Interviewer: The target is a solute-binding protein family 5 domain-containing protein from Xanthobacter autotrophicus.

Target sequence: MVQFEAHHQRLSREAPASSQGRVSEAKASGFAERAVEGVRVLTLRRDVTWTDGVQTAAIDALLIGPDASFSVVSDADDPADAQADFAQFLPRLIDLVLQTR

Starting nanobody, numbered sequentially along the chain: EVQLQASGGGLVQAGGSLRLSCAASGRIGRRAIMAWFRQAPGKEREFVTAISLGDGRTSYTDSVKGRFTISRDNAKNTVYLEMNSLKPEDTAVYYCATLQLYVWELAEFEELYDYWGQGTQVTVSS

The predicted pose of the binder on its target:
Amino acid sequence: MVQFEAHHQRLSREAPASSQGRVSEAKASGFAERAVEGVRVLTLRRDVTWTDGVQTAAIDALLIGPDASFSVVSDADDPADAQADFAQFLPRLIDLVLQTR
Amino acid sequence: EVQLQASGGGLVQAGGSLRLSCAASGRIGRRAIMAWFRQAPGKEREFVTAISLGDGRTSYTDSVKGRFTISRDNAKNTVYLEMNSLKPEDTAVYYCATLQLYVWELAEFEELYDYWGQGTQVTVSS
Repeated sequence: MVQFEAHHQRLSREAPASSQGRVSEAKASGFAERAVEGVRVLTLRRDVTWTDGVQTAAIDALLIGPDASFSVVSDADDPADAQADFAQFLPRLIDLVLQTR
Repeated sequence: EVQLQASGGGLVQAGGSLRLSCAASGRIGRRAIMAWFRQAPGKEREFVTAISLGDGRTSYTDSVKGRFTISRDNAKNTVYLEMNSLKPEDTAVYYCATLQLYVWELAEFEELYDYWGQGTQVTVSS
């Protein structure tokens, strides 16, 4: 949890420079961890303001299984859609994480 | 809800080329993955290629590397598959599919894809 949160706070702070100016602001919030069928699911919400004025929201997640971990992004213009998509896909993601050795 | 329309299949001689299109309508995730799968008669459906609509990252199954190229036109919500140097073993129904979230390491697993086109037949004669 602590490394996940610190990593994403750093990425958000650095996003204007690392995007070569395409991002004007990024914010990571809502850090959470839960277990689903023995898989650790670390999540946050990421809000991005782009230099053309567009605003987007995403759910960034790290799924940590017994033998592998996976980064997941659910990204939409509407944050409710990003959350709904993530929630809808999560059971299938868990199944695949548990299949991977 | 998303609907996918695959087109561009046909009959071609070995060594020939075809270009498939997959047009999407409805809400497409900003970092959605669009992919092509194919199914030959009597075989399981297999992953061919995928592209991220977010950053344009691509992946190809080994048997098509160097011969097939996936590309995108985000303004039209359309992906293309340029197939060159076609072989008889490329004969299959080609399906496009979309995954509304980004999980690149799992993009080849068909069970993650929510929306599927009806497919377009590609037949390569020897």

Designer: Every structure and outcome here is a computed prediction, not a measurement.

Interviewer: In the binder's CDR3, Y102 rests against target V73, and their backbones share a hydrogen bond. What does Y102V do?

Designer: The modelled interaction gets much weaker. No reliable pose emerges, so there are no contacts to explain why.

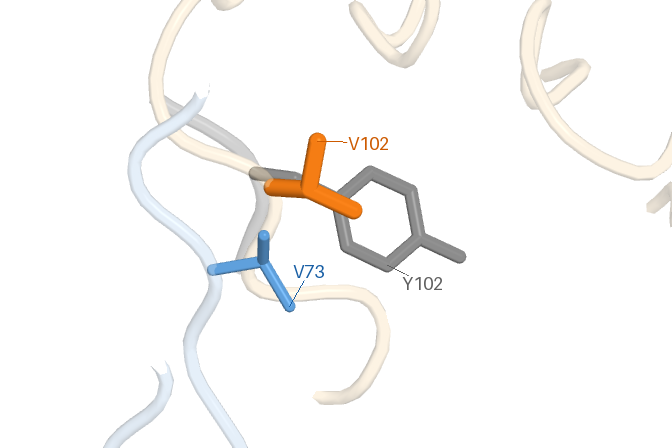
Y102V beside target V73, with the old side chain gray, the new one orange and target residues blue. Dashes in these pictures mark polar contacts in a single prediction; some don't hold up in repeat predictions, and the text doesn't count them.

Interviewer: What about R27A/R31L/L101W? Binder R27 forms salt bridges with target D81 and D85, R31 touches target V73 and D75 near R46, and L101 meets target V72, S74 and F89.

Designer: It scores far below the start, and its placement is uncertain. Lost salt bridges or an oversized tryptophan could be responsible, but the effects can't be separated.

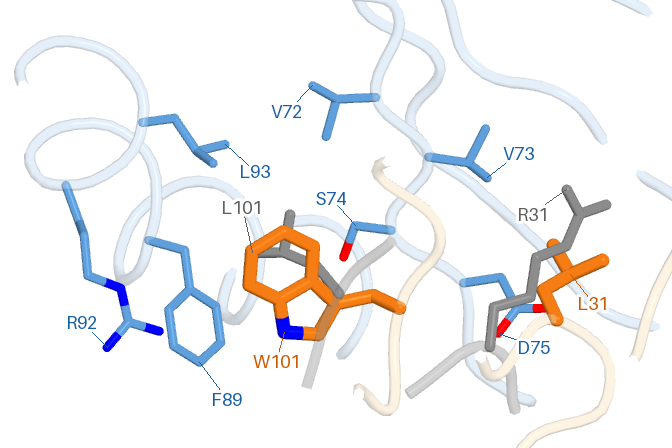
L101W and R31L near target V72, V73, D75 and F89.

Interviewer: And L101I/E111D/D114N? Besides L101, this changes binder E111, which grazes target R92, L96 and Q99, and D114, which touches target F89 and pairs with R92.

Designer: This mutant is predicted to stabilize the complex greatly and becomes the working design. I101 contacts target S74, D85 and F89, D111 brushes R92, and N114 keeps F89 without the salt bridge. Binder R30 gains a salt bridge to target D75. Isoleucine's branching may fit better, though no replacement earns the credit alone.

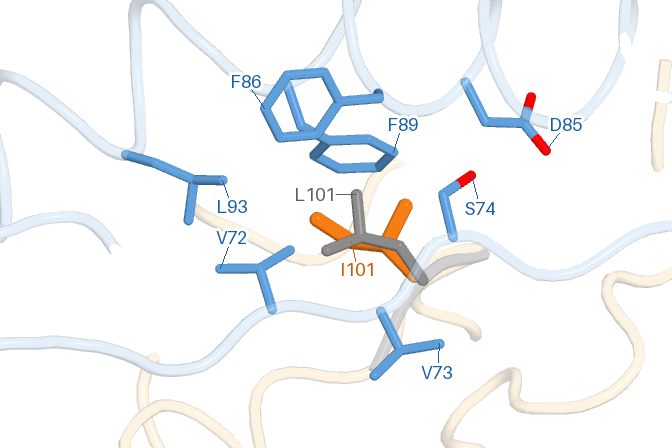
L101I among target V72, S74, D85, F86 and F89.

Interviewer: Binder Q100 and N114 both touch target F89, while E105 skims target S69, F70 and S71. How does Q100Y/E105D/N114Q fare?

Designer: It scores far below the working design. Y100 reaches target D85 and F89, D105 meets F70, and Q114 keeps F89. Binder R27 loses its salt bridge to D85, perhaps because the tyrosine crowds it.

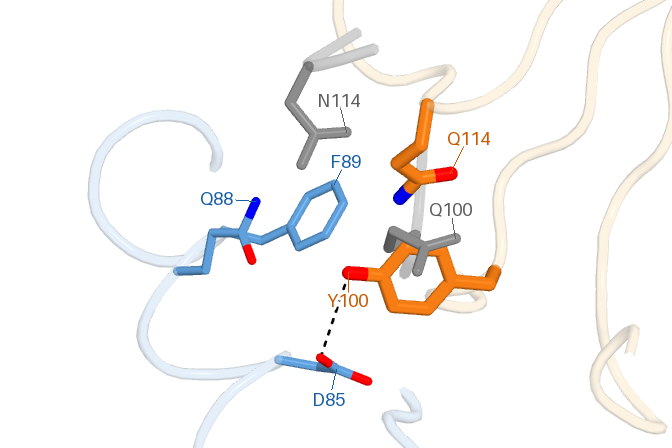
Q100Y and N114Q beside target D85, Q88 and F89.

Interviewer: Binder L112 lies against R92, L93 and L96 on a target helix. What happens with L112D?

Designer: The modelled interaction weakens sharply. Aspartate forms a salt bridge with R92 but leaves both leucines. A charge beside that greasy surface is probably costly.

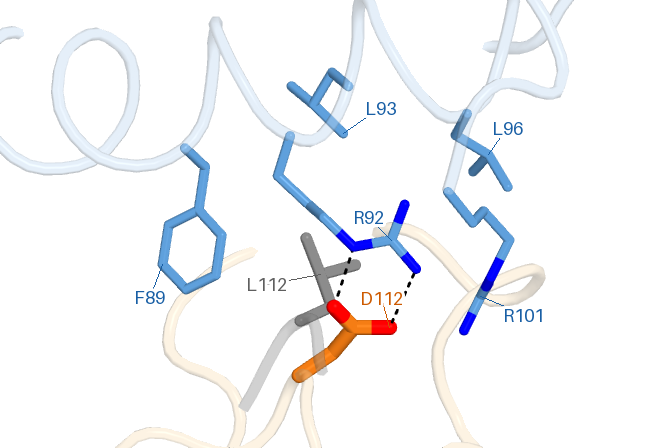
L112D near target F89, R92, L93 and L96.

Interviewer: In CDR1, R30 touches target T56 and A76, pairs with D75 and D77, and bonds to D75's backbone. What does R30K change?

Designer: It is predicted to destabilize the complex. Lysine keeps the backbone bond and the D77 salt bridge, but loses T56 and the D75 salt bridge. Arginine's broader charged tip may span this patch better.

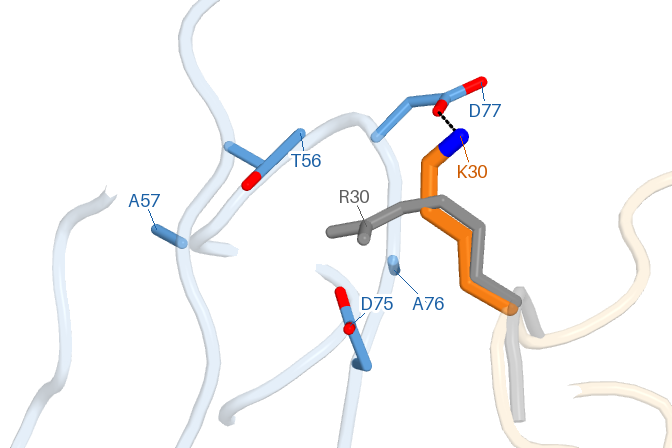
R30K beside target T56, D75, A76 and D77.

Interviewer: Back at binder L112, on target R92, L93 and L96, what about L112G?

Designer: It scores about level, and leucine stays. Glycine only brushes L96, while binder E105 gains a hydrogen bond to target S71's backbone. The leucine's packing seems dispensable, suggesting that aspartate's trouble lies in what it introduces.

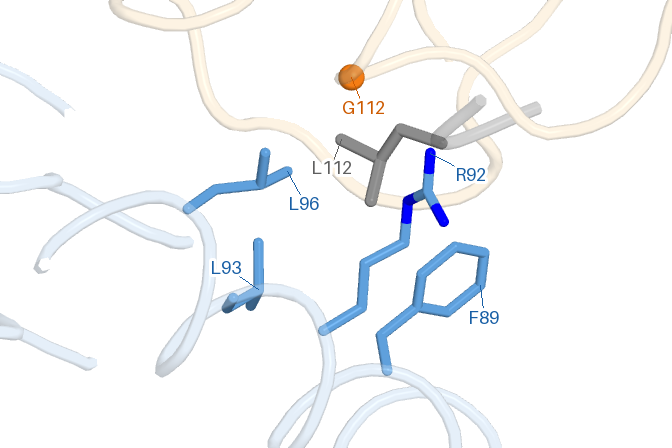
L112G near target F89, R92, L93 and L96.

Interviewer: Binder L99 leans on target F89. How does L99F compare?

Designer: The modelled interaction is essentially unchanged, so L99 remains. Phenylalanine also contacts F89, and pairing two aromatic rings brings no apparent net benefit.

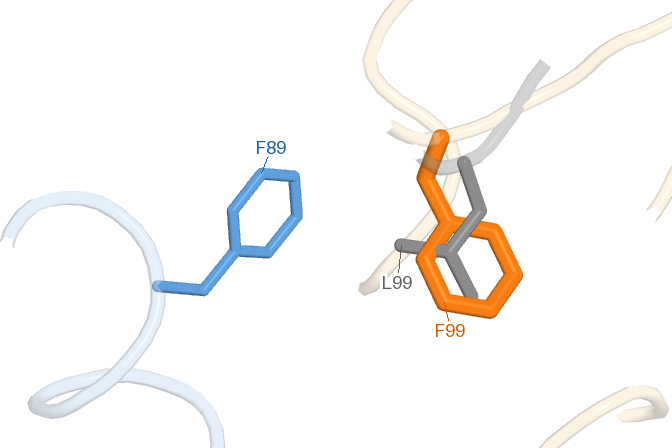
L99F beside target F89.

Interviewer: Take R30Y/I101Y/D111W. Binder R30 holds the target's D75 and D77 patch, I101 touches target S74, D85 and F89, and D111 grazes target R92.

Designer: That scores below the working design. The pose shifts, putting Y30 against target A15, S19, V23 and V48. Y101 keeps the same partners and W111 meets target R92 and L96, but binder R27 trades target D81 and D85 for D52. The new packing may not repay the lost charge pairs.

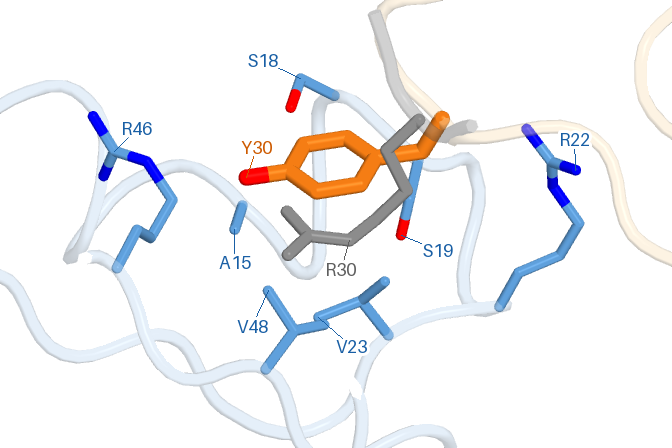
R30Y near target A15, S19, V23 and V48, with the old binder overlaid on the new pose.

Interviewer: What about L99Y/E105L/D111W? Binder L99 contacts target F89, E105 skims target S69 to S71, and D111 grazes target R92.

Designer: The modelled interaction becomes far weaker. Without a dependable pose, the cause stays unclear.

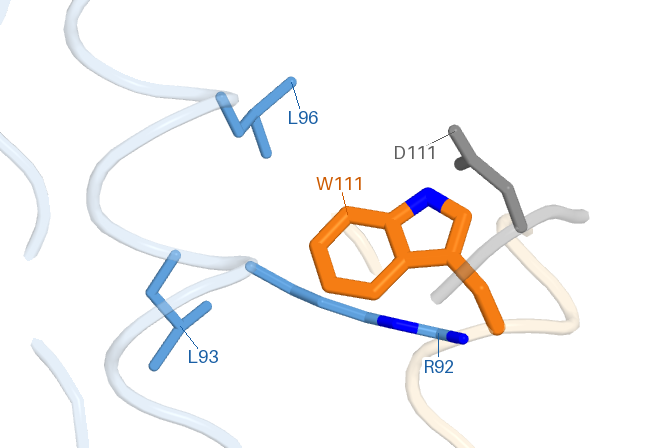
D111W near target R92, L93 and L96.

Interviewer: Binder R27 forms salt bridges with target D81 and D85. What does R27G do?

Designer: It is predicted to destabilize the complex severely. Glycine makes no lasting contact, and binder R30 loses contacts with target T56 and D75. R27 probably anchors CDR1, though glycine's flexibility may contribute.

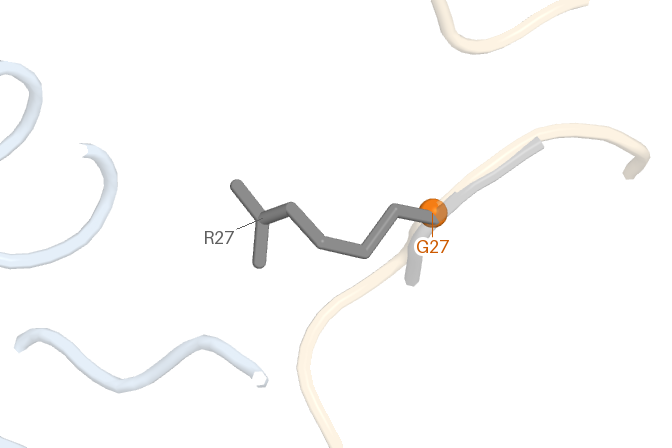
R27G, with the old binder overlaid on the new pose and no target residue close enough to draw.

Interviewer: And N114F, where the asparagine touches target F89?

Designer: It scores far below the working design. Phenylalanine reaches target Q88, F89 and R92, while binder R30 loses its backbone bond to target D75. These contacts don't readily explain so large a drop.

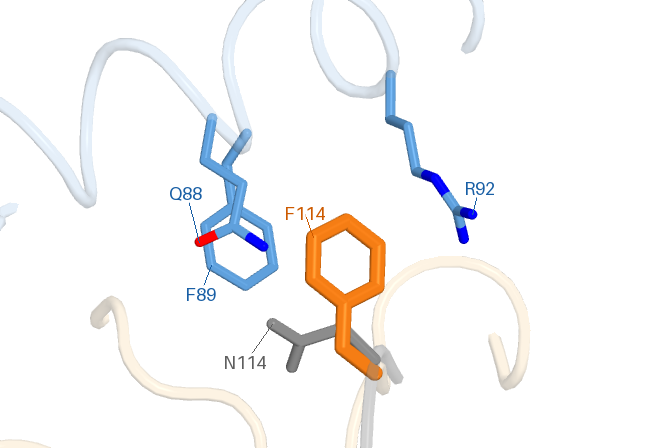
N114F beside target Q88, F89 and R92.

Interviewer: In CDR1, G29 only brushes target D75. What happens with G29P?

Designer: The modelled interaction gets stronger, and P29 joins the working design. Proline also just grazes D75. Binder R30 loses its salt bridge there, but its backbone and that of R31 now hydrogen-bond to the aspartate. Proline may stiffen the loop in a useful shape.

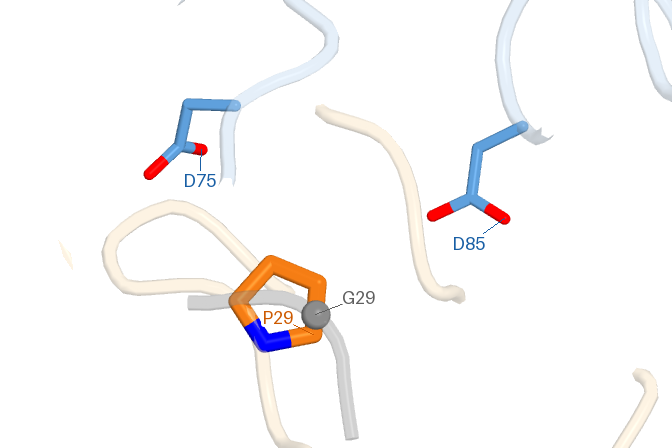
G29P near target D75 and D85.

Interviewer: Binder R31 now touches target V73 and D75 and sits close to target R46. What about R31N?

Designer: This scores above the working design and is carried forward. Asparagine keeps the backbone bond to D75 and adds another hydrogen bond to it. Removing a positive charge beside R46 probably eases repulsion too.

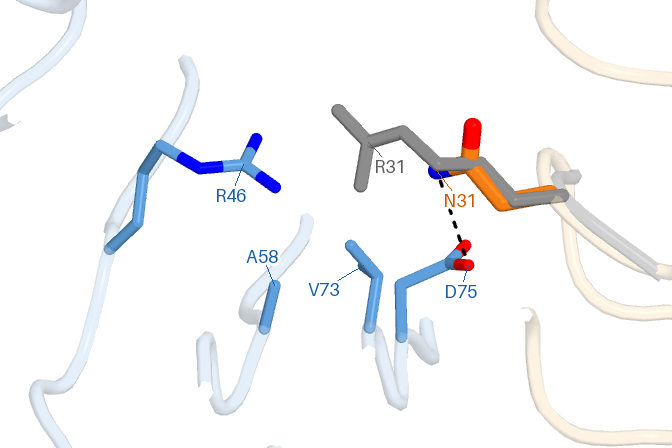
R31N among target R46, V73 and D75.

Interviewer: How does L99N/Y102F/N114D fare? Binder L99 rests on target F89, Y102 pairs with target V73, and N114 now only grazes target Q88 and F89.

Designer: The modelled interaction is much weaker. N99 scarcely reaches F89, F102 keeps the V73 contacts, and D114 regains the salt bridge to target R92. Lost hydrophobic packing or the missing tyrosine hydroxyl could matter, but neither is isolated.

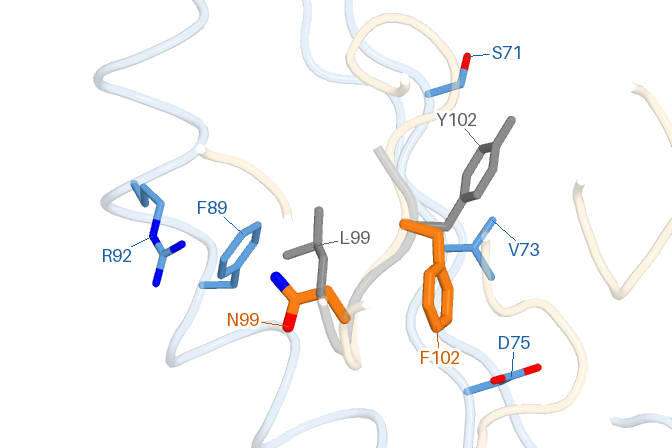
Y102F and L99N near target V73, F89 and R92.

Interviewer: Binder Y102 still lies on target V73, backbone bonded to backbone. What does Y102V do in this working design?

Designer: It again scores far below its parent. Valine retains both contacts, so they don't explain the loss. The aromatic ring may support the loop's shape.

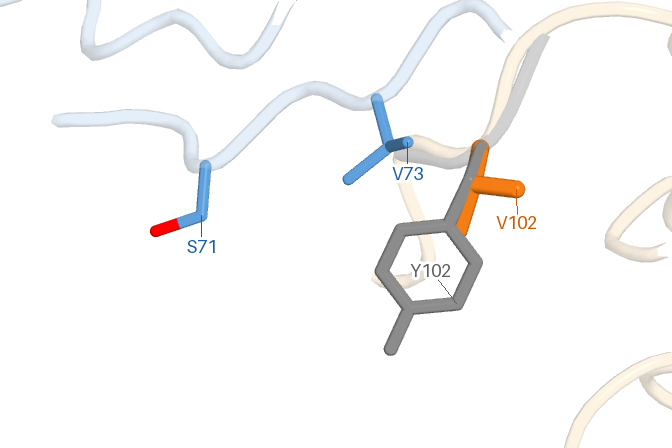
Y102V beside target S71 and V73.

Interviewer: Which design is best overall?

Designer: The one carrying G29P/R31N/L101I/E111D/D114N, which scores far above the start and has a confidently predicted interface.

Its sequence: EVQLQASGGGLVQAGGSLRLSCAASGRIPRNAIMAWFRQAPGKEREFVTAISLGDGRTSYTDSVKGRFTISRDNAKNTVYLEMNSLKPEDTAVYYCATLQIYVWELAEFEDLYNYWGQGTQVTVSS

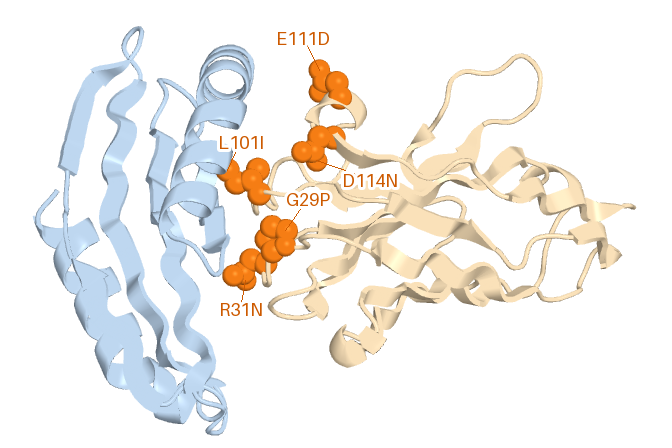
The final complex, with the target pale blue, the binder pale orange and side chains that differ from the start as orange spheres.

Interviewer: What does this target want from a binder?

Designer: In CDR1, the predictions favor arginine at 27, facing target D81 and D85, and at 30, against target W50 and T56. They also favor proline at 29 and a neutral hydrogen-bonding residue at 31, near target D75 and R46.

In CDR3, they favor tyrosine at 102, paired with the target strand at V73, and hydrophobic residues at 99 and 101 around target F89. Binder I101, D111 and N114 are supported only as a group. Position 112 tolerates glycine but not aspartate. The predictions argue against replacing R27 or R30, shrinking Y102 to valine, or putting phenylalanine at 114. An added contact or salt bridge does not by itself ensure a stronger predicted interaction.